User: The target is a winged helix-turn-helix protein from Actinomycetes.

Target sequence: MDDGRGPKLAPLELTAEEREALRGLARRPKTAQALAVRARIVLACAEGLSNSEVSRRLAVSLPTVGKWRKRFVADRVDGLRDEPRPGARHGRSATPRSRR

Starting nanobody, numbered sequentially: QGQLVESGGGLVQPGGSLRLSCADAGDISGTPIMAWYRQAPGKERELVARIYYIGATYWADFVKGRFTISRDNAKSTLYLQMNSLKPEDTAMYYCARSDSSYPYSGEMDYWGQGTRVTVSA

Predicted starting complex, target first:
């Protein structure tokens, strides 16, 4: 896969359900700001904009657009979750084995 | 791997409530999307609600705030709290799960056998 430039743009297609879920994330005041931006990136990609056009529209870096597009292609809505950096704690911490 | 076991269906009067549960005995090592669908006699199966691993949700328009979908990822359990039930909610209710690698193929990866909900006076 050509990761140095936008690949040939396969259309980023959303189901109606995905679109509403992403709009909910982008719109709700309680959504973490980073997650809302990621949802907006995917919604813009679904309009058929290139990664460069999305980058300009949303004032985010081109690598950021590419990252979240790729994550959505791989894991869809849940691809937009935070993941810990390698070696860092997970953002969803701790289901410890702390059974009492 | 991943067998969905549903419970909570039954007969209820209009205005009543039911809580459906769906236990997934499989390993949830991914970030599965879970959903409730329903099928009334003579109708096509339709989505009721979907809940994503990160907590985003989608409800069908007919729900109109009457139902709440939730999940307990630690227990691999999906819930549907149904309030203010109406006769048109009468249907077979199915739990469904899609592994995180693809949530939308037009089909979910795993389906329960369904639990019947009947709302009648």

All structures and effects on binding here are computed, not measured. What does I54K in CDR2 do?

Model: Predicted affinity falls. The binder's Ile54 rests against target Val77 and Arg81, whereas the lysine variant has no reliable placement. Lysine probably loses nonpolar packing and brings a positive charge too near the arginine.

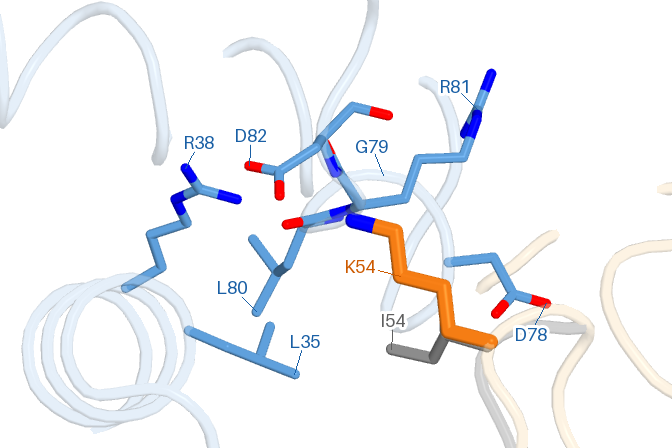
I54K overlaid on the earlier pose near target Leu35 and Arg81, with the old side chain gray, the new one orange and target residues blue. Throughout, dashed lines are the polar contacts of just the one model drawn; the text follows the consensus of the predictions, so the two can differ.

User: What about Y53R with A56M, both in CDR2?

Model: The pair is predicted to diminish binding. In the starting template, Tyr53 grazes target Asp78, and Ala56 sits against the target's helical Ala21 and Leu25. The variant's pose is uncertain. Methionine may be too bulky there, though neither mutation is isolated.

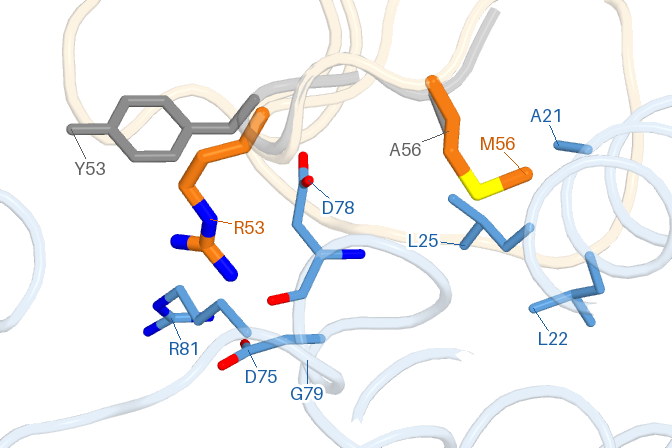
A56M and Y53R overlaid near target Ala21, Leu25 and Asp78.

User: And Y58E with Y104A?

Model: This design is expected to be a weaker binder, with no dependable pose. Tyr58 in CDR2 lies against target Glu17 and Glu20, which could repel another glutamate. Tyr104 in CDR3 has no consistent target contact, but its loss might matter indirectly.

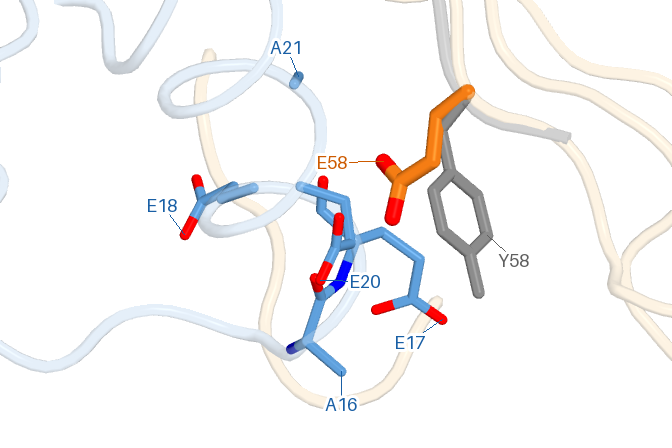
Y58E overlaid near target Glu17 and Glu20.

User: How does Y52I in CDR2 fare?

Model: It comes out behind in the prediction. Tyr52 covers target Ala21 and Val77, both nonpolar helix residues. With isoleucine the docking is unresolved, perhaps because a shorter, branched side chain cannot span that patch.

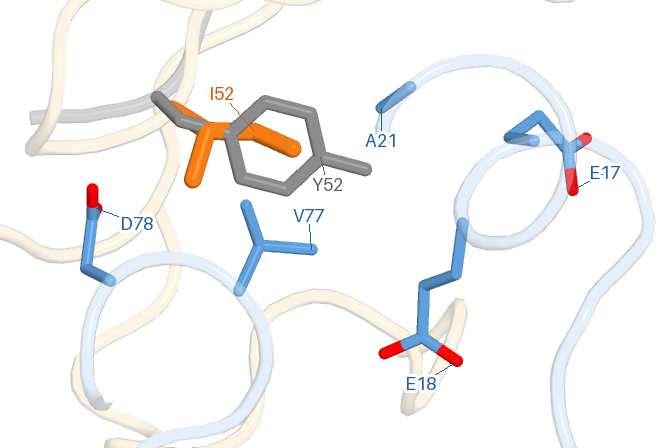
Y52I overlaid near target Ala21 and Val77.

User: What happens with I54R and Y58K?

Model: Predicted affinity drops. The template sets Ile54 against target Val77 and Arg81, and Tyr58 against target Glu17 and Glu20; the variant cannot be placed reliably. Lysine could complement those glutamates, but any attraction apparently fails to offset the combined cost.

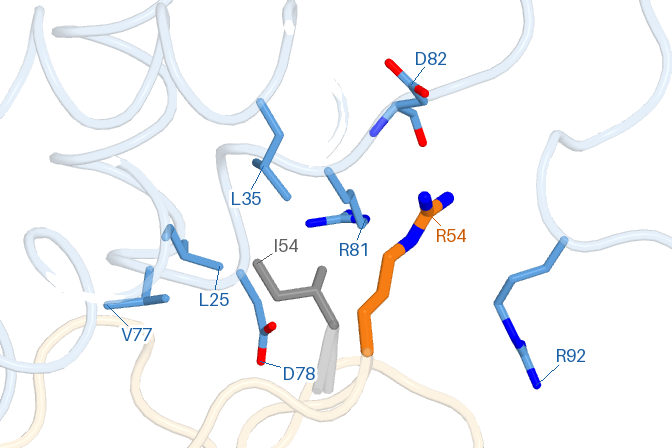
I54R overlaid near target Val77 and Arg81.

User: And Y52L with S101T?

Model: A weaker binder is expected, and its position is unclear. Ser101 in CDR3 only brushes target Asp75, so removing the Tyr52 ring from target Ala21 and Val77 seems the likelier cause, consistent with Y52I.

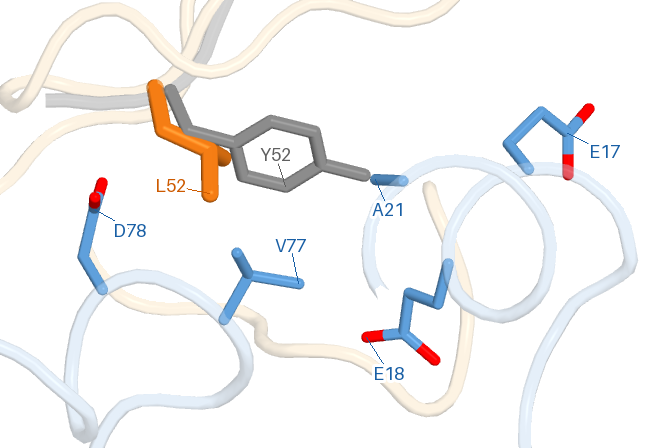
Y52L overlaid near target Ala21 and Val77.

User: What if Y53R accompanies I54R?

Model: The design trails the template in the prediction. Tyr53 skims target Asp78 and Ile54 meets target Val77 and Arg81, but no trustworthy contacts emerge for their replacements. Adjacent positive charges may be poorly tolerated beside that target arginine.

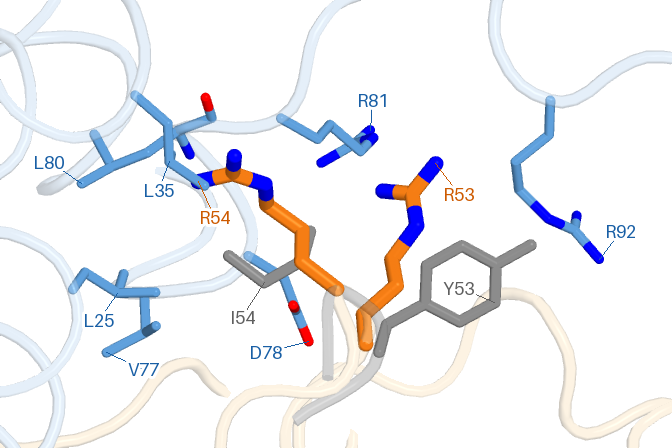
I54R and Y53R overlaid near target Val77, Asp78 and Arg81.

User: How about R50Y with A56L?

Model: These CDR2 mutations are predicted to diminish binding, and they leave the pose in doubt. Tyrosine removes the positive charge of Arg50, which lightly touches target Glu17. Leucine may crowd target Ala21 and Leu25, where Ala56 fits. Either could be responsible.

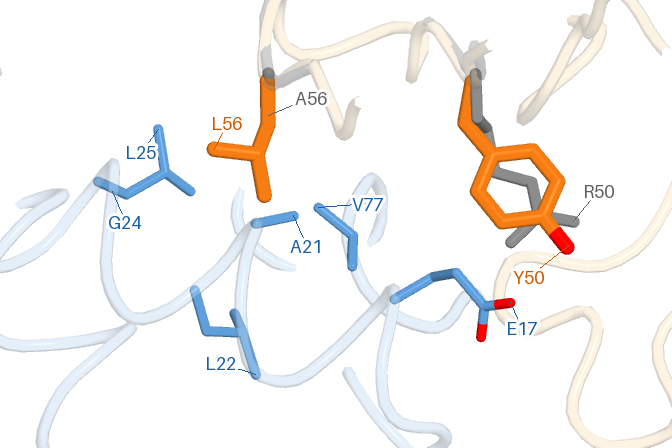
A56L and R50Y overlaid near target Glu17, Ala21 and Leu25.

User: What does Y52F do?

Model: Predicted affinity falls. Phenylalanine keeps the ring that Tyr52 lays on target Ala21 and Val77, yet yields no convincing pose. The contacts do not explain why losing the hydroxyl matters.

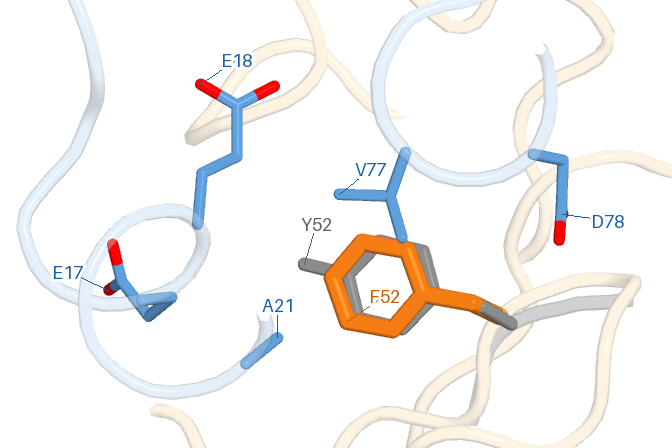
Y52F overlaid near target Ala21 and Val77.

User: And Y52W?

Model: Predicted affinity rises sharply, and this design becomes the template. Trp52 keeps tyrosine's contacts with target Ala21 and Val77 and also reaches target Glu17 and Asp78. The broad indole probably fills this space better than tyrosine, phenylalanine or the aliphatic side chains.

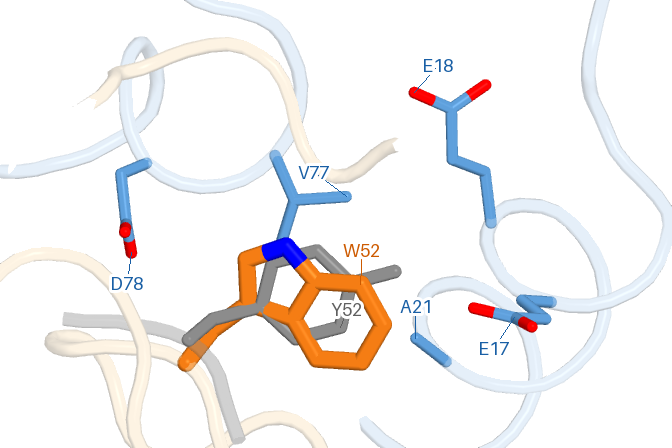
Y52W among target Glu17, Ala21, Val77 and Asp78.

User: On that template, what about T57R with S101E?

Model: This is expected to be a much weaker binder, with no settled placement. Thr57 in CDR2 sits loosely by target Glu20, Ala21 and Arg28, while Ser101 now leans on target Asp75. Each mutation could introduce repulsion, arginine near arginine and glutamate near aspartate.

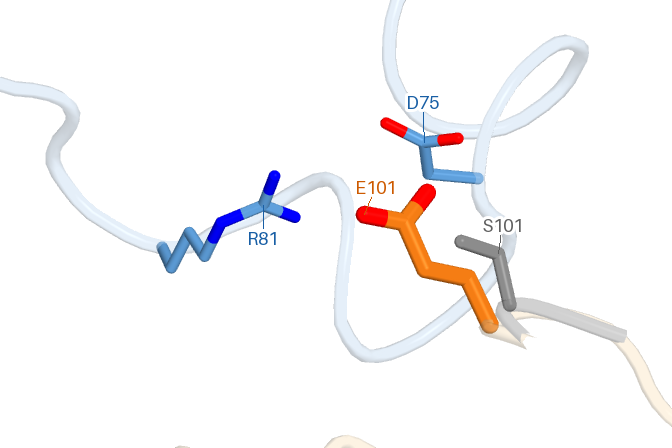
S101E overlaid near target Asp75 and Arg81.

User: How do Y53E and Y58H do together?

Model: They come out far behind in the prediction. Tyr53 contacts target Arg81 and hydrogen-bonds through its backbone to target Asp78; Glu53 instead puts a negative charge beside that aspartate. His58 still touches target Glu17 and swaps tyrosine's packing against target Glu20 for a hydrogen bond. Repulsion, the smaller ring or both may be the cost.

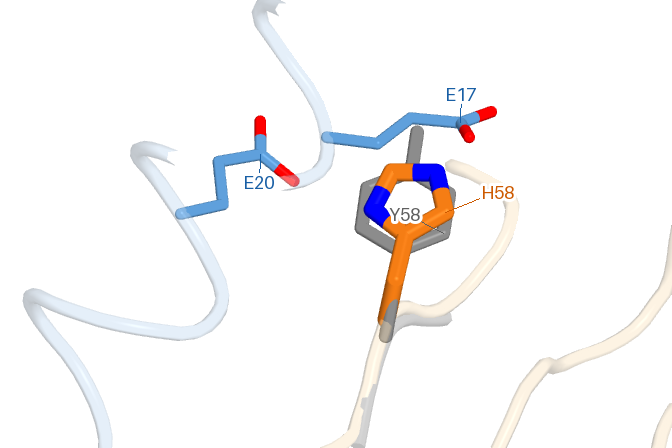
Y58H beside target Glu17 and Glu20, with the old binder laid onto the new pose.

User: What about Y53R with P103L?

Model: The pair is predicted to boost binding, and both mutations join the template. Arg53 trades tyrosine's contacts for a salt bridge to target Asp78, despite lying near target Arg81. In CDR3, Pro103 rests on target Glu18 and Arg76, whereas Leu103 makes no lasting contact. The binder's Tyr102, however, gains a hydrogen bond to the backbone of target Val73 and packing against target Ala74.

The salt bridge or a freer CDR3 could explain the gain. The earlier Y53R designs differ in having Tyr52 and a mutation at 54 or 56, so arginine's own share is unknown.

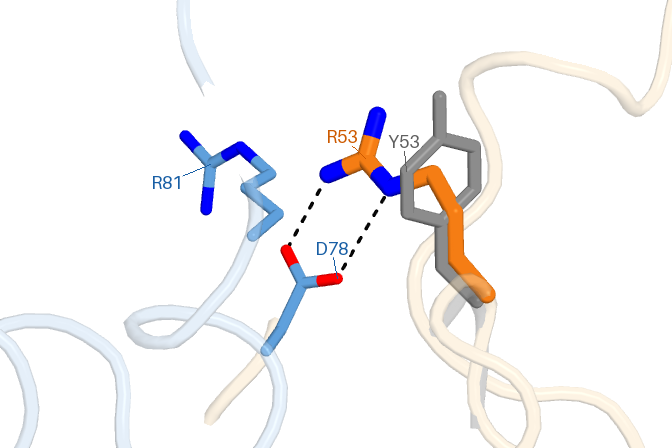
Y53R beside target Asp78 and Arg81.

User: And W52I with Y58V?

Model: Predicted affinity falls steeply, and the docking becomes unreliable. Trp52 covers target Ala21 and Val77, and Tyr58 lies along target Glu17 and Glu20. Smaller branched side chains presumably cannot replace so much flat surface.

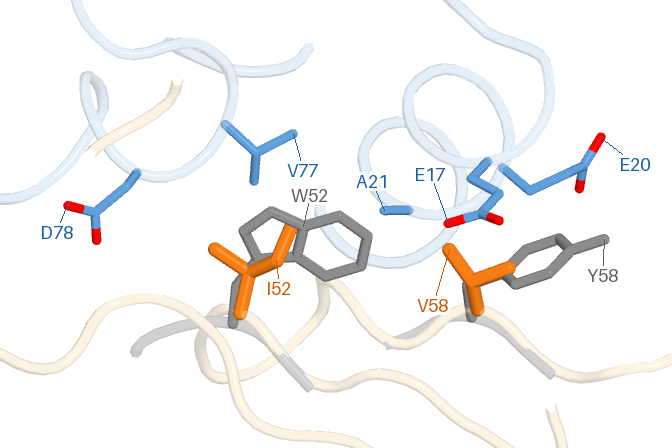
W52I and Y58V overlaid near target Glu17, Glu20, Ala21 and Val77.

User: What comes of T57I with Y102R?

Model: This design comes out ahead in the prediction and becomes the template. Like threonine, Ile57 only grazes target Ala21 and Arg28, adding a faint touch on target Glu20. Arg102 keeps tyrosine's hydrogen bond to the target's Val73 backbone and replaces packing on target Ala74 with a bond to that residue's backbone. It still lies against target Arg76, despite their like charges. Arginine's hydrogen-bond donors plausibly suit these backbone carbonyls, although Ile57 may contribute too.

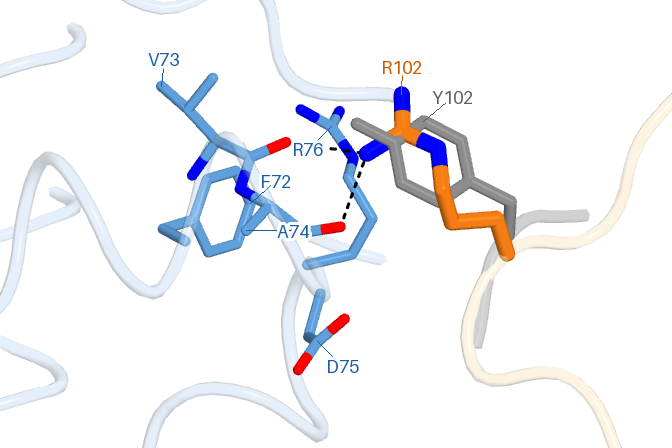
Y102R beside target Val73, Ala74 and Arg76.

User: How about P32K with R53N?

Model: The result is expected to be a weaker binder. In CDR1, Lys32 retains proline's contact with target Asp78 and adds a salt bridge, but approaches the positive target Arg81. Asn53 loses arginine's bridge and hardly reaches the aspartate. Ile54 also parts from target Leu35, and Arg102 loses its bonds to the target backbone. Supplying the bridge from another position apparently does not preserve the surrounding fit.

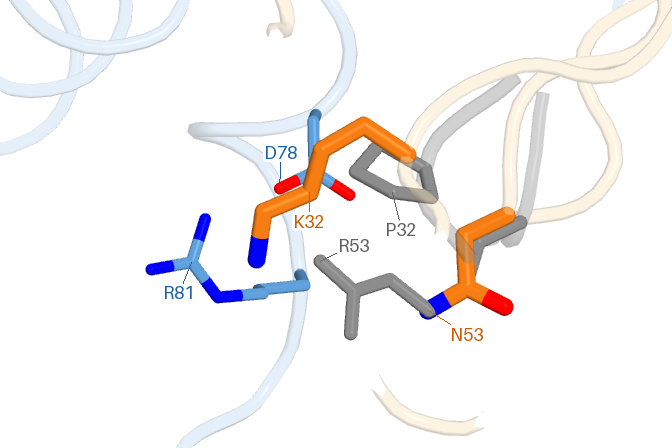
P32K and R53N beside target Asp78 and Arg81.

User: What does Y58R do alone?

Model: It is predicted to diminish binding greatly. Tyr58 rests on target Glu17 and Glu20, yet arginine gives no credible pose despite its opposite charge. This suggests that the ring's fit against the glutamates matters more than charge pairing.

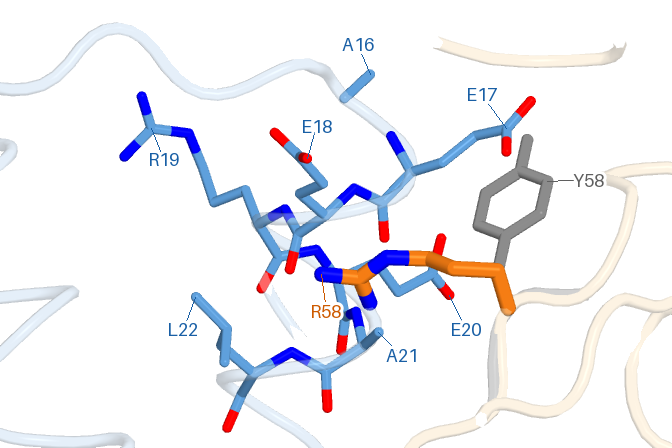
Y58R overlaid near target Glu17 and Glu20.

User: And P32R with Y58N?

Model: The prediction puts this design far behind. Arg32 keeps proline's contact with target Asp78 and forms salt bridges to it and target Asp75. Asn58 touches target Glu17 and bonds to its backbone, but lacks tyrosine's contact with target Glu20. The binder shifts, losing Arg50's salt bridge to target Glu17 and Arg102's bonds to the target backbone. The new polar contacts seem not to repay those losses.

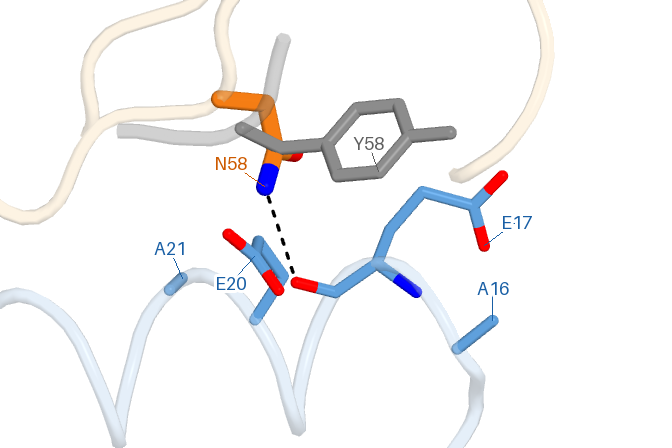
Y58N beside target Glu17 and Glu20.

User: What about A56P?

Model: A much weaker binder is expected. Ala56 nestles against target Ala21 and Leu25, whereas Pro56 meets target Thr15 and Arg76 in a different pose. Proline's constrained backbone may distort CDR2.

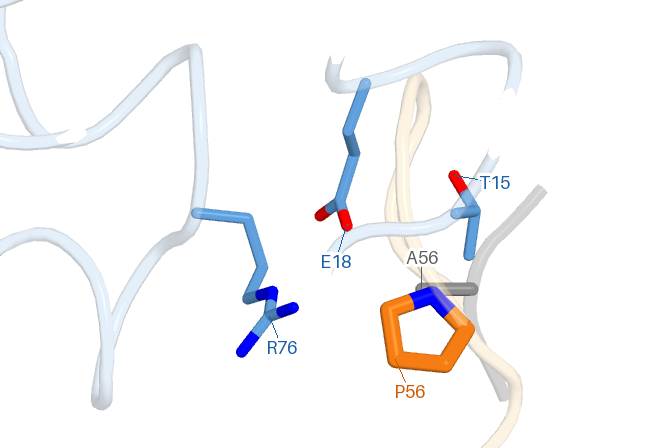
A56P near target Thr15 and Arg76, with the old binder laid onto the new pose.

User: Which design ranks best overall?

Model: The one carrying Y52W, Y53R, T57I, Y102R and P103L. It comes out far ahead of the start in the prediction, with a confidently modelled interface.

Its sequence: QGQLVESGGGLVQPGGSLRLSCADAGDISGTPIMAWYRQAPGKERELVARIWRIGAIYWADFVKGRFTISRDNAKSTLYLQMNSLKPEDTAMYYCARSDSSRLYSGEMDYWGQGTRVTVSA

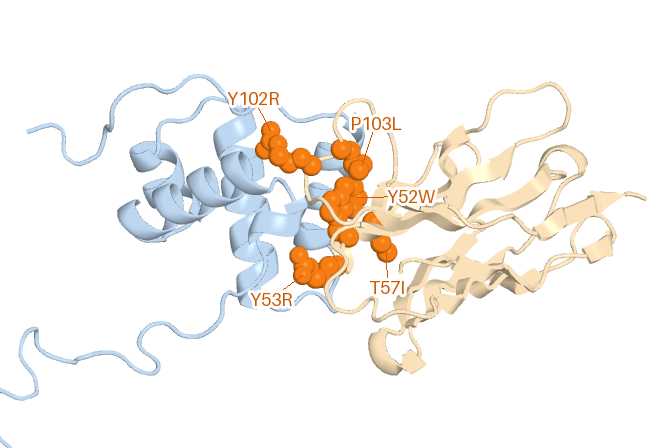
The whole final complex, with the target pale blue, the binder pale orange and side chains that differ from the start as orange spheres.

User: What does this target want from a binder?

Model: The predictions favor an interface carried by CDR2. They prefer tryptophan at 52 over target Ala21 and Val77, nonpolar Ile54 against target Leu35, Val77 and Arg81, and small Ala56 against target Ala21 and Leu25. At 58 they favor tyrosine along target Glu17 and Glu20.

Around that core, the preferred design uses arginines: Arg50 pairs with target Glu17, Arg53 with target Asp78, and CDR3's Arg102 bonds to the backbone of target Val73 and Ala74. The support for each comes only from paired mutations.

The predictions argue against smaller side chains at 52, positive charge at 54, proline and probably bulk at 56, and replacing Tyr58, even with a complementary charge. Acidic residues facing target Asp75 or Asp78 also look unfavorable, as do new salt bridges that come at the expense of existing packing and hydrogen bonds.